Designing an antibody Fv against a helix-turn-helix regulator

Our target was a helix-turn-helix transcriptional regulator from Pyramidobacter piscolens. The site was a patch of helices and adjoining loops, with small nonpolar side chains and accessible backbone flanked by charged residues.

Here is the target: MLEAKRVFSLRLRKARQAAGMTQRETAEALNMGVRHYQDLEAGRTLSSVGGIMSIADLFDLSTDYLLGRTNHI

And here is the starting Fv: VH: QVQLQQSGAELVKPGASVKLSCTPSGFSITHHLMQWVKQRPEQGLEWIGRINPKVGVIKYDPKFQGKATITADTSSNTAYLQLSSLTSEDTAVYYCASVYWRGYDLKVLQYWGQGTTVTVSS VL: DIEMTQSPSSLGVSVGEKVTMSCKSSQNLLDDDDGIIYLAWYQQKPGQSPKLLIYWASTRASGVPDRFTGTGSGTDFTLTISSVKAEDLAVYYCQQGLGEPWTFGAGTKLELK

Computed backbone of the complex, before any changes:
Amino acid sequence: MLEAKRVFSLRLRKARQAAGMTQRETAEALNMGVRHYQDLEAGRTLSSVGGIMSIADLFDLSTDYLLGRTNHI
Amino acid sequence: QVQLQQSGAELVKPGASVKLSCTPSGFSITHHLMQWVKQRPEQGLEWIGRINPKVGVIKYDPKFQGKATITADTSSNTAYLQLSSLTSEDTAVYYCASVYWRGYDLKVLQYWGQGTTVTVSS
Amino acid sequence: DIEMTQSPSSLGVSVGEKVTMSCKSSQNLLDDDDGIIYLAWYQQKPGQSPKLLIYWASTRASGVPDRFTGTGSGTDFTLTISSVKAEDLAVYYCQQGLGEPWTFGAGTKLELK
């Protein structure tokens, strides 16, 4: 569980940076508050299932990749 | 297989505008950051800015704010650079370049077009 | 803006010689968050567009021969060509990707004697 949370926050940050987006731009695209997004990226809070799916859709990544169940995109 | 095909050379007068195009083959622009670079012999390479065509986010070097407008059309798989109010300082070769962004953050110019020469002459 | 300084501006060498060239940045290019050094090298042959050689300071891009080696950390970086070939006649540019705008050095021109 802690491993998945750590992997998720890291892969979320890397996906955002790779897409060339700020945290604010990403929060806006995900329809969430900037503070809430920042907490997700820092690993301070867990994402909901719906949140994980929205993130996966935004960055065109699998939920398995985001959760660390695979290293394959 | 991967090729970024840029539009042809431009000879233009001061004060005019020009719109350059860049059309990749072998990938969708929605999977890349599409970027533009200016090259003058005495000034070297200058990064102008980039667009993420999937989400529409654009970033510019502040030095090119107001001079350059970067856009993309996902239906034609083409990125554009518009240069306005042209002066002799805008005479250069303009490259489009890209980097794949899904899952990796290389922060480089991975693929390059052949370049488009813009000559501004009075 | 992060300034990138390359030296020398030009270098004359013979085929088979080892060549090194320097790139210095005005600030450390290590991203503390991911531990990656965002320094790249490009080769531009006469009449051609630049080609990516090295990224992340030391990782060769696909198809780049083993004779090209990137080293360095912090603010000091080196591109080495272990045994120069005639086809290596080019200008070599370094680029930082740590901060936007991304910036380039002025280049090192490799000339064959």
């Amino acid at each position: 569980m802690l491993e998945a949370k750590r992997v998720f926050s890291l892969r979320l940050r890397k996906a955002r940076q790779a897409a060339g987006m700020t945290q604010r731009e990403t929060a806006e695209a995900l329809n969430m508050g900037v503070r809430h997004y920042q907490d997700l990226e820092a690993g301070r809070t867990l994402s909901s299932v719906g949140g994980i799916m929205s993130i996966a859709d935004l960055f065109d990544l699998s939920t398995d990749y985001l959760l660390g169940r695979t290293n394959h995109i | 297989q991967v090729q970024l095909q840029q539009s042809g050379a431009e000879l233009v007068k001061p004060g005019a505008s020009v719109k350059l195009s860049c059309t990749p083959s072998g990938f969708s622009i929605t999977h890349h950051l599409m970027q533009w670079v200016k090259q003058r012999p005495e000034q070297g390479l200058e990064w102008i800015g980039r667009i993420n065509p999937k989400v529409g986010v654009i970033k510019y070097d502040p030095k090119f704010q107001g001079k350059a407008t970067i856009t993309a059309d996902t239906s034609s798989n083409t990125a554009y650079l518009q240069l306005s109010s042209l002066t002799s300082e805008d005479t250069a070769v303009y490259y489009c370049a890209s980097v794949y962004w899904r899952g990796y953050d290389l922060k480089v110019l991975q693929y390059w077009g052949q370049g488009t020469t813009v000559t501004v002459s009075s | 803006d992060i300034e990138m300084t390359q030296s020398p501006s030009s270098l004359g060498v013979s085929v088979g010689e080892k060549v090194t060239m320097s790139c210095k940045s005005s600030q450390n290019l290590l991203d503390d968050d991911d531990g990656i050094i965002y320094l790249a090298w490009y080769q531009q042959k006469p009449g051609q567009s630049p080609k990516l050689l090295i990224y992340w300071a030391s990782t060769r891009a696909s198809g780049v021969p083993d004779r090209f080696t990137g080293t360095g950390s912090g603010t000091d970086f080196t591109l080495t060509i272990s045994s120069v070939k005639a086809e290596d006649l080019a200008v070599y540019y370094c680029q930082q990707g740590l901060g936007e705008p991304w910036t380039f050095g002025a280049g090192t021109k490799l000339e064959l004697k």

Every structure and outcome I describe was predicted rather than measured, so real binding may differ. Numbering is sequential along each chain. Binder residues carry the label VH or VL, and unlabelled residues belong to the target.

At the start, VH Leu33 rested on Ala19, and VH Trp101 covered Ala18, Ala19 and Phe59. CDR-H2 hydrogen-bonded to the target's backbone: VH Arg50 at Gly20, VH Asn52 at Ala19, and VH Lys54 at Asp57 and Leu58. VH Arg102 formed a salt bridge with Asp60, while CDR-L1 faced Arg13 and Lys14. A script chose the replacements, and each trial was built on and compared with the best design so far, which I call the baseline.

1. We began with VH p.Val57Leu, which left predicted affinity about the same. In CDR-H2, the valine had rested against Glu25, and the longer leucine reached Met21 as well. Elsewhere, VH His31 gained a hydrogen bond to Asp60, and VH Lys54 settled against Leu58. There was apparently room for a larger side chain but no clear benefit, so the baseline stayed.

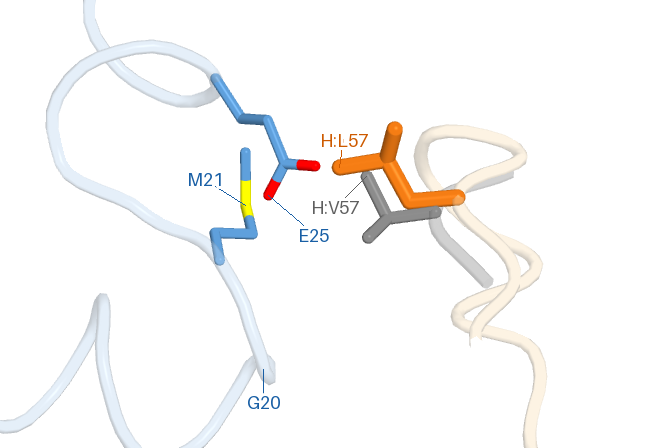
VH p.Val57Leu is shown beside Gly20, Met21 and Glu25, with the old side chain gray, the new one orange and the target's residues blue. Here and below, any dashes link polar atoms that lie close in one sampled model; some don't hold up in repeat predictions, and the text doesn't count them.

2. The combination of VH p.Arg50Leu, VH p.Asp105Leu and VL p.Tyr38Asn was predicted to weaken binding. The original residues had, respectively, bonded to the Gly20 backbone, lain against Gln17 and Ala18, and hydrogen-bonded to Lys14. Leucine's side chain cannot donate a hydrogen bond as arginine's does, which may have mattered. But the variant could not be placed reliably, and no single replacement could be blamed.

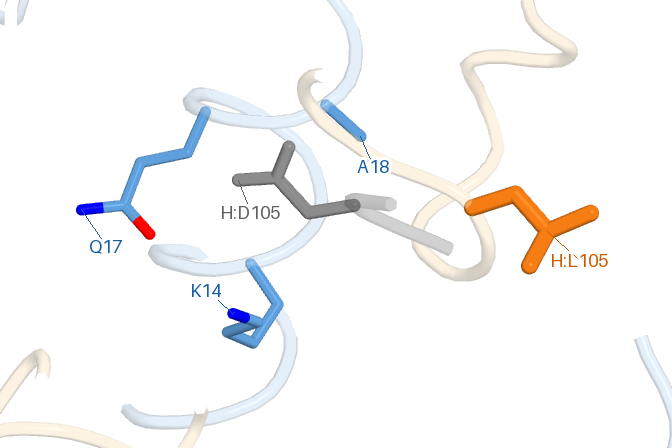
VH p.Asp105Leu is shown near Lys14, Gln17 and Ala18, with the variant laid onto the earlier design's pose.

3. Next came VH p.Lys59Pro with VH p.Tyr104Met, and predicted affinity decreased sharply. The lysine had only grazed Gly20 and Thr22, while the CDR-H3 tyrosine had leaned on Ile73. Proline restricts the backbone and might have distorted CDR-H2, but without a dependable pose, the contacts could not settle the cause.

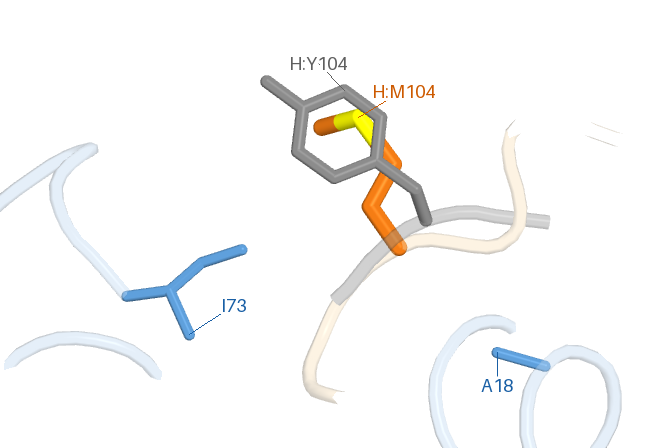
VH p.Tyr104Met is shown with Ala18 and Ile73.

4. Together, VH p.Leu33Phe, VH p.Val57Thr and VL p.Tyr38Glu were strongly disfavored by the calculation. The old side chains had met Ala19, Glu25 and Lys14, respectively, and where the new ones lay was uncertain. A phenyl ring may have been too bulky against Ala19, although this trial could not separate that from the added polarity at the other positions.

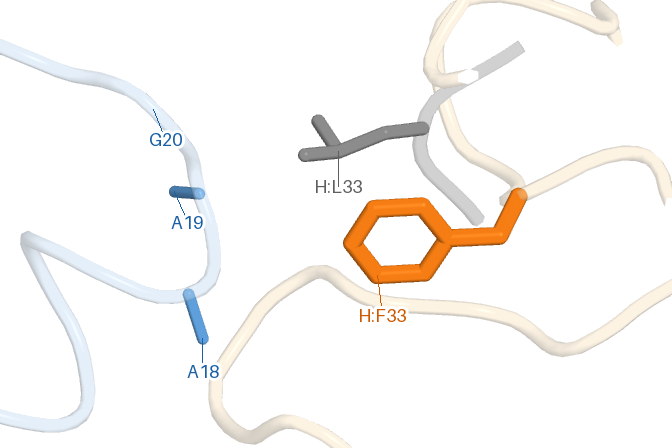
VH p.Leu33Phe is shown with Ala18, Ala19 and Gly20.

5. In CDR-H3, VH p.Tyr104Leu and VH p.Asp105Leu were predicted to strengthen binding greatly. VH Leu104 kept the contact with Ile73 and added Tyr65, both reasonable partners for a nonpolar side chain. VH Leu105 gave up the aspartate's contacts with Gln17 and Ala18 and found no lasting partner. That made VH Leu104 the tempting explanation, but it was never tested alone. Both replacements entered the baseline.

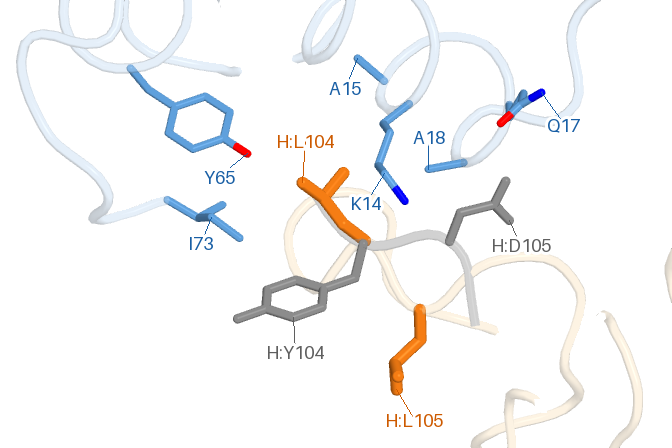
VH p.Tyr104Leu and VH p.Asp105Leu are shown with target residues including Gln17, Ala18, Tyr65 and Ile73.

6. With VH p.Lys54Arg and VL p.Asp34Glu, predicted affinity decreased steeply. The arginine kept the lysine's backbone hydrogen bond at Leu58 but lost the one at Asp57. The glutamate lay against Lys14, which the aspartate had only brushed. The whole pose also moved: VH Leu33 left Ala19 and Gly20, VH Arg50 lost its bond to Gly20, VH Leu104 reached Ala19, and VH Leu105 met Tyr65 and Ile73. The new nonpolar contacts apparently did not repay the losses.

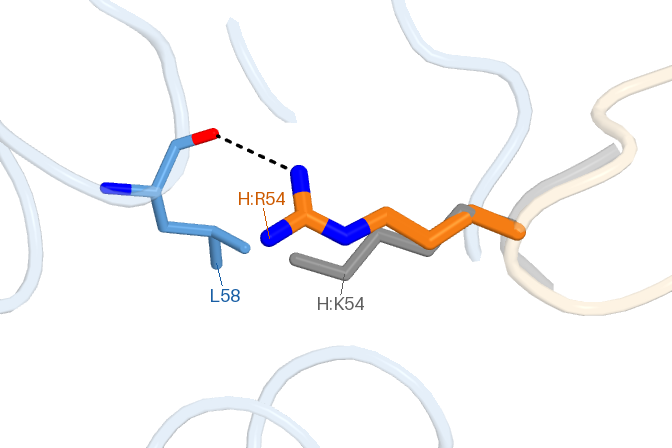
VH p.Lys54Arg is shown near Leu58, with the old binder laid onto the new pose.

7. Pairing VH p.Lys54Arg with VL p.Asp33Val was predicted to be very damaging. The lysine had bonded to the backbone of Asp57 and Leu58, whereas the aspartate had scarcely reached Arg13. No trustworthy pose emerged. Suspicion fell on the arginine, since this trial shared it with the previous one.

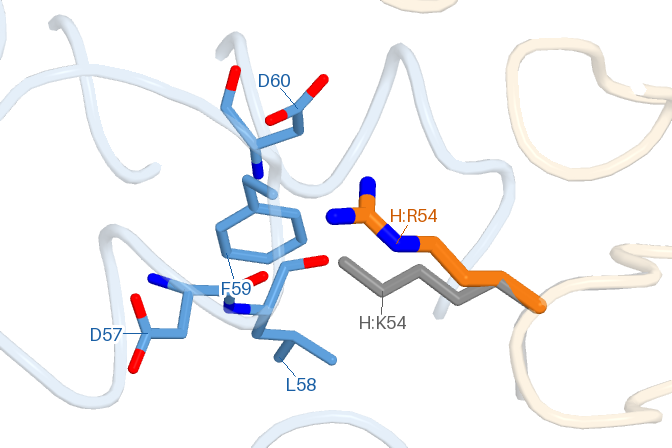
VH p.Lys54Arg is shown beside Asp57, Leu58, Phe59 and Asp60, with the variant laid onto the earlier design's pose.

8. On its own, VH p.Lys54Arg was predicted to weaken binding greatly. As in trial 6, the Asp57 bond disappeared, VH Leu33 and VH Arg50 lost their hold around Ala19 and Gly20, and VH Leu105 moved onto Tyr65 and Ile73. On this baseline, then, a longer and broader side chain of the same charge was enough to displace the modelled binder.

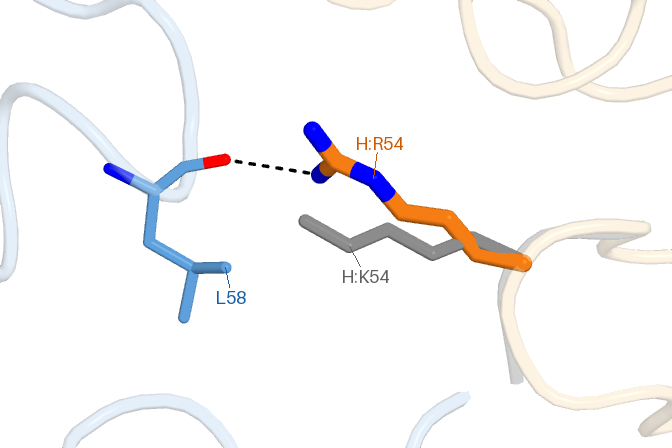
VH p.Lys54Arg is shown with Leu58, the old binder being superimposed on the new pose.

9. The calculation strongly disfavored the set of VH p.Leu33Thr, VH p.Arg50Lys and VL p.Tyr38Ile. The threonine lost the leucine's contacts with Ala19 and Gly20, and the lysine merely skimmed Ala18 and Gly20, without the arginine's hydrogen bond. VL position 38 had no regular partner before or after. The pose slid again, bringing VH Leu104 to Ala19 and VH Leu105 to Tyr65 and Ile73. Probably the shorter VH side chains could not hold the original arrangement.

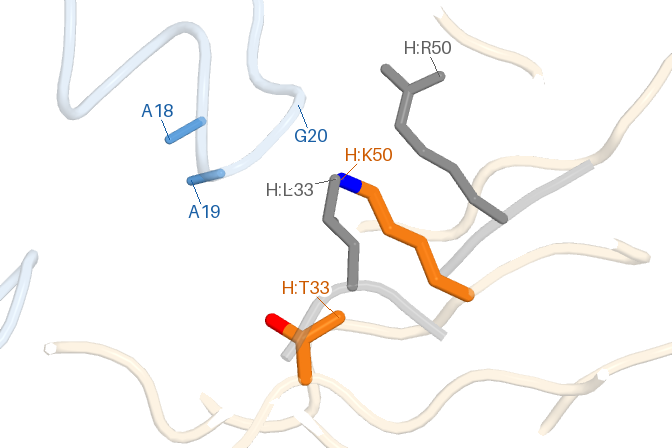
VH p.Leu33Thr and VH p.Arg50Lys are shown with Ala18, Ala19 and Gly20.

10. Then came VH p.Lys54Arg, VH p.Leu105Asp and VL p.Asp34Glu, and predicted affinity increased. This time the arginine kept the backbone bonds to Asp57 and Leu58 and also lay against Asp60. The restored aspartate returned to Gln17 and Ala18, while the glutamate formed a salt bridge with Arg13 and touched Gln17. VH Val57 gained Met21, though some packing on Gly20 was lost and VH Leu104 left Ile73. Notice that this design differed from that of trial 6 only at VH position 105. Aspartate there may have steadied the pose, where leucine offered a competing nonpolar fit. All three replacements were carried forward.

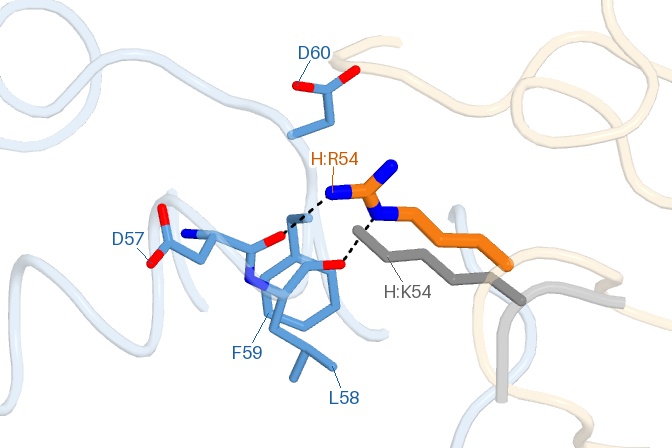
VH p.Lys54Arg is shown with Asp57, Leu58, Phe59 and Asp60.

11. VH p.Tyr100Ser with VH p.Asp105Thr was predicted to be highly damaging. The tyrosine had made only glancing contact with Ile73, and the aspartate had sat against Gln17 and Ala18. The variant's placement was uncertain. Removing a ring or adding a branched threonine could have reshaped CDR-H3, but their effects could not be separated.

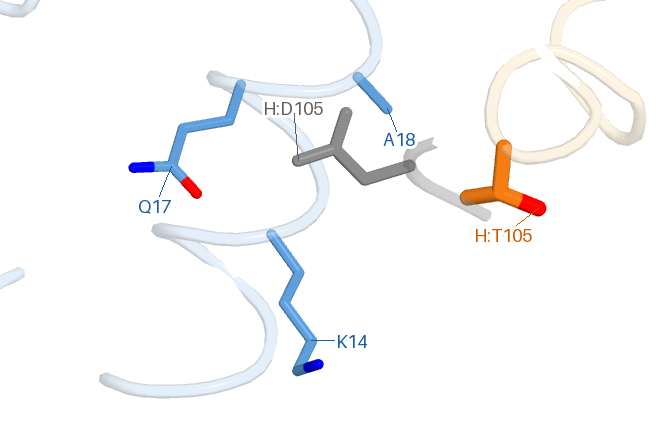
VH p.Asp105Thr is shown with Lys14, Gln17 and Ala18.

12. After VH p.Val55Pro and VH p.Trp101Phe, predicted affinity decreased substantially. The proline kept Met21 and added Leu58. The phenylalanine still covered Ala18 and Ala19, but no longer reached Phe59. Some contacts appeared elsewhere, including a hydrogen bond from VL Glu34 to Gln17, while VL Asp33 lost its backbone bond to Arg13. Losing tryptophan's broad ring was a plausible cause, though proline may also have strained its loop.

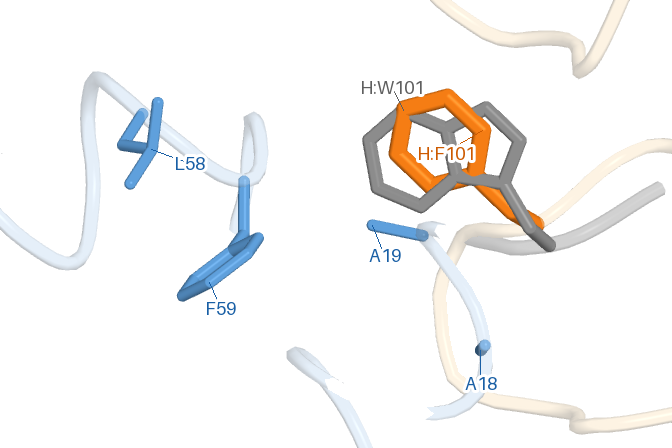
VH p.Trp101Phe is shown with Ala18, Ala19, Leu58 and Phe59.

13. Tried alone, VH p.Leu33Phe was heavily disfavored by the calculation. The leucine had fitted against Ala19, and with phenylalanine no reliable pose was found. Both are nonpolar, so size or shape was the likely problem. This replacement might also have contributed in trial 4, although that baseline was different.

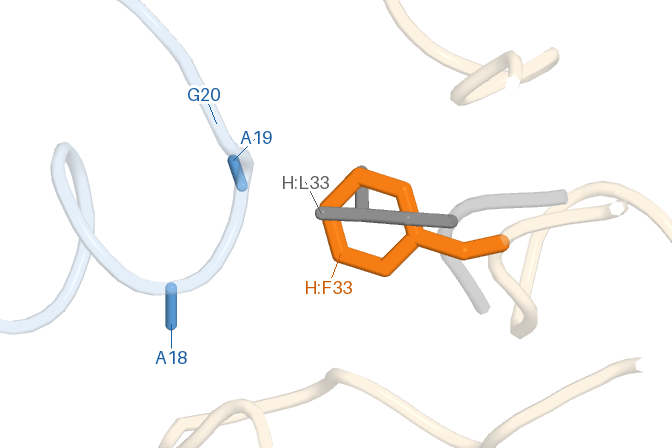
VH p.Leu33Phe is shown beside Ala18, Ala19 and Gly20.

14. In CDR-L1, VL p.Asp33Val was predicted to be advantageous. The valine still lay against Arg13, although the backbone hydrogen bond from this position was lost. Meanwhile, VL Asp31 gained a salt bridge with Arg13, and VL Glu34 came against Lys14. Removing a charge from this very acidic loop may have let its neighbours pair better with the target. The valine joined the baseline, a reminder that a combination like trial 7 can conceal a useful replacement.

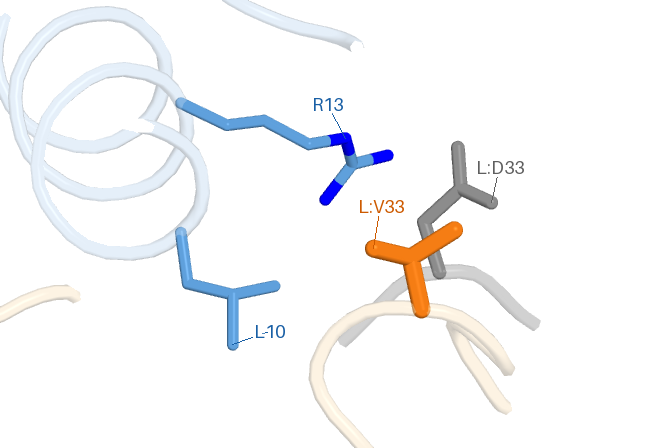
VL p.Asp33Val is shown with Leu10 and Arg13.

15. Nearby, VL p.Leu30Val was predicted to be tolerated, with little change either way. Neither side chain made lasting contact with the target, which probably explained the indifference. VL Glu34 lost its packing against Lys14 at no evident cost. The baseline kept its leucine.

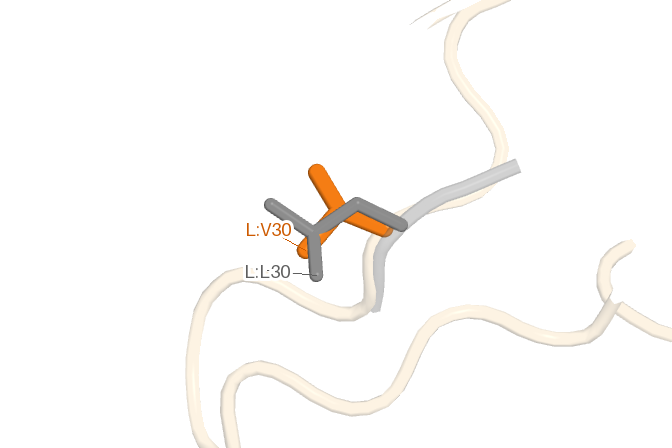
VL p.Leu30Val is shown with no target residue close enough to be drawn.

16. VH p.Asp105Tyr was predicted to weaken binding severely. The compact aspartate had nestled against Gln17 and Ala18, and the tyrosine variant could not be positioned with confidence. The large ring, the lost charge or both may have upset that part of CDR-H3.

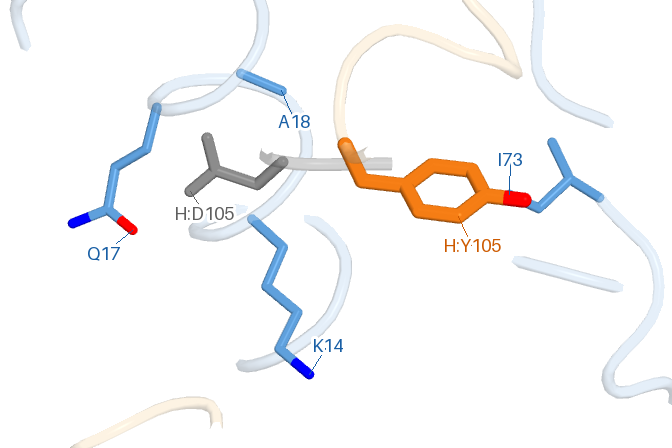
VH p.Asp105Tyr is shown with Lys14, Gln17, Ala18 and Ile73.

17. With VH p.His31Ile, VH p.Trp101Tyr and VH p.Gly103Arg, predicted affinity decreased greatly. The histidine had hydrogen-bonded to Asp60, the tryptophan had spanned Ala18, Ala19 and Phe59, and the glycine had lain just within reach of Lys14, Leu61, Tyr65 and Ile73. A lost bond, a smaller ring or crowding could each have contributed, and there was no dependable pose to distinguish them.

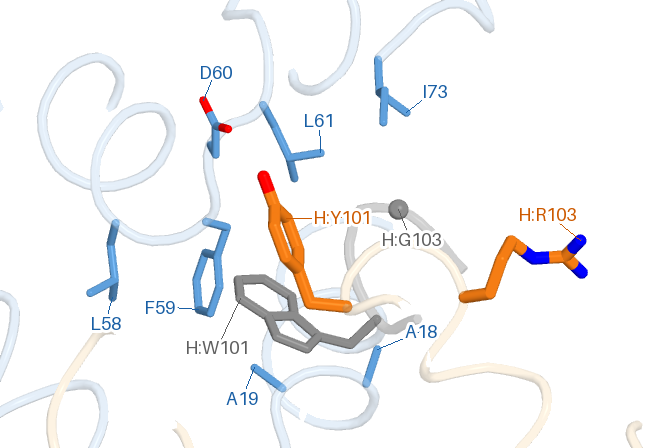
VH p.Trp101Tyr and VH p.Gly103Arg are shown near Ala18, Ala19, Phe59, Leu61 and Ile73, with the variant laid onto the earlier design's pose.

The best design was therefore that of trial 14, predicted to bind far more strongly than the start. It carried VH p.Lys54Arg, VH p.Tyr104Leu, VL p.Asp33Val and VL p.Asp34Glu, with VH position 105 back at its original aspartate.

Here is its sequence: VH: QVQLQQSGAELVKPGASVKLSCTPSGFSITHHLMQWVKQRPEQGLEWIGRINPRVGVIKYDPKFQGKATITADTSSNTAYLQLSSLTSEDTAVYYCASVYWRGLDLKVLQYWGQGTTVTVSS VL: DIEMTQSPSSLGVSVGEKVTMSCKSSQNLLDDVEGIIYLAWYQQKPGQSPKLLIYWASTRASGVPDRFTGTGSGTDFTLTISSVKAEDLAVYYCQQGLGEPWTFGAGTKLELK

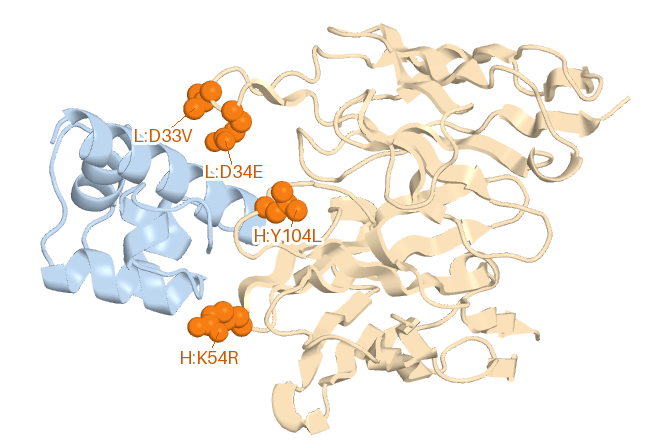
The whole final complex is shown with the target pale blue, the binder pale orange and the side chains that differ from the start as orange spheres.

So what did this target want from a binder? At the centre, the predictions favored closely fitted nonpolar side chains: VH Leu33 on Ala19, and the broad VH Trp101 across Ala18, Ala19 and Phe59. Around them, the favored design had hydrogen-bonding side chains for the target's backbone, namely VH Arg50, VH Asn52 and VH Arg54, with the positive VH Arg102 at Asp60. Facing Arg13 and Lys14, it had the acidic VL Asp31 and VL Glu34 beside the small, nonpolar VL Val33.

The preferences in CDR-H3 depended on context. Leucines at VH positions 104 and 105 were favored together alongside VH Lys54, but VH Arg54 was favored only with VH Asp105. The predictions argued against pairing VH Arg54 with VH Leu105, and against phenylalanine at VH position 33 or tyrosine at VH position 105. More tentatively, since these came only in combinations, they argued against shrinking VH Trp101, replacing VH Arg50 or adding proline to CDR-H2. Throughout, they favored designs that kept their hold on Ala19 and the Gly20 backbone.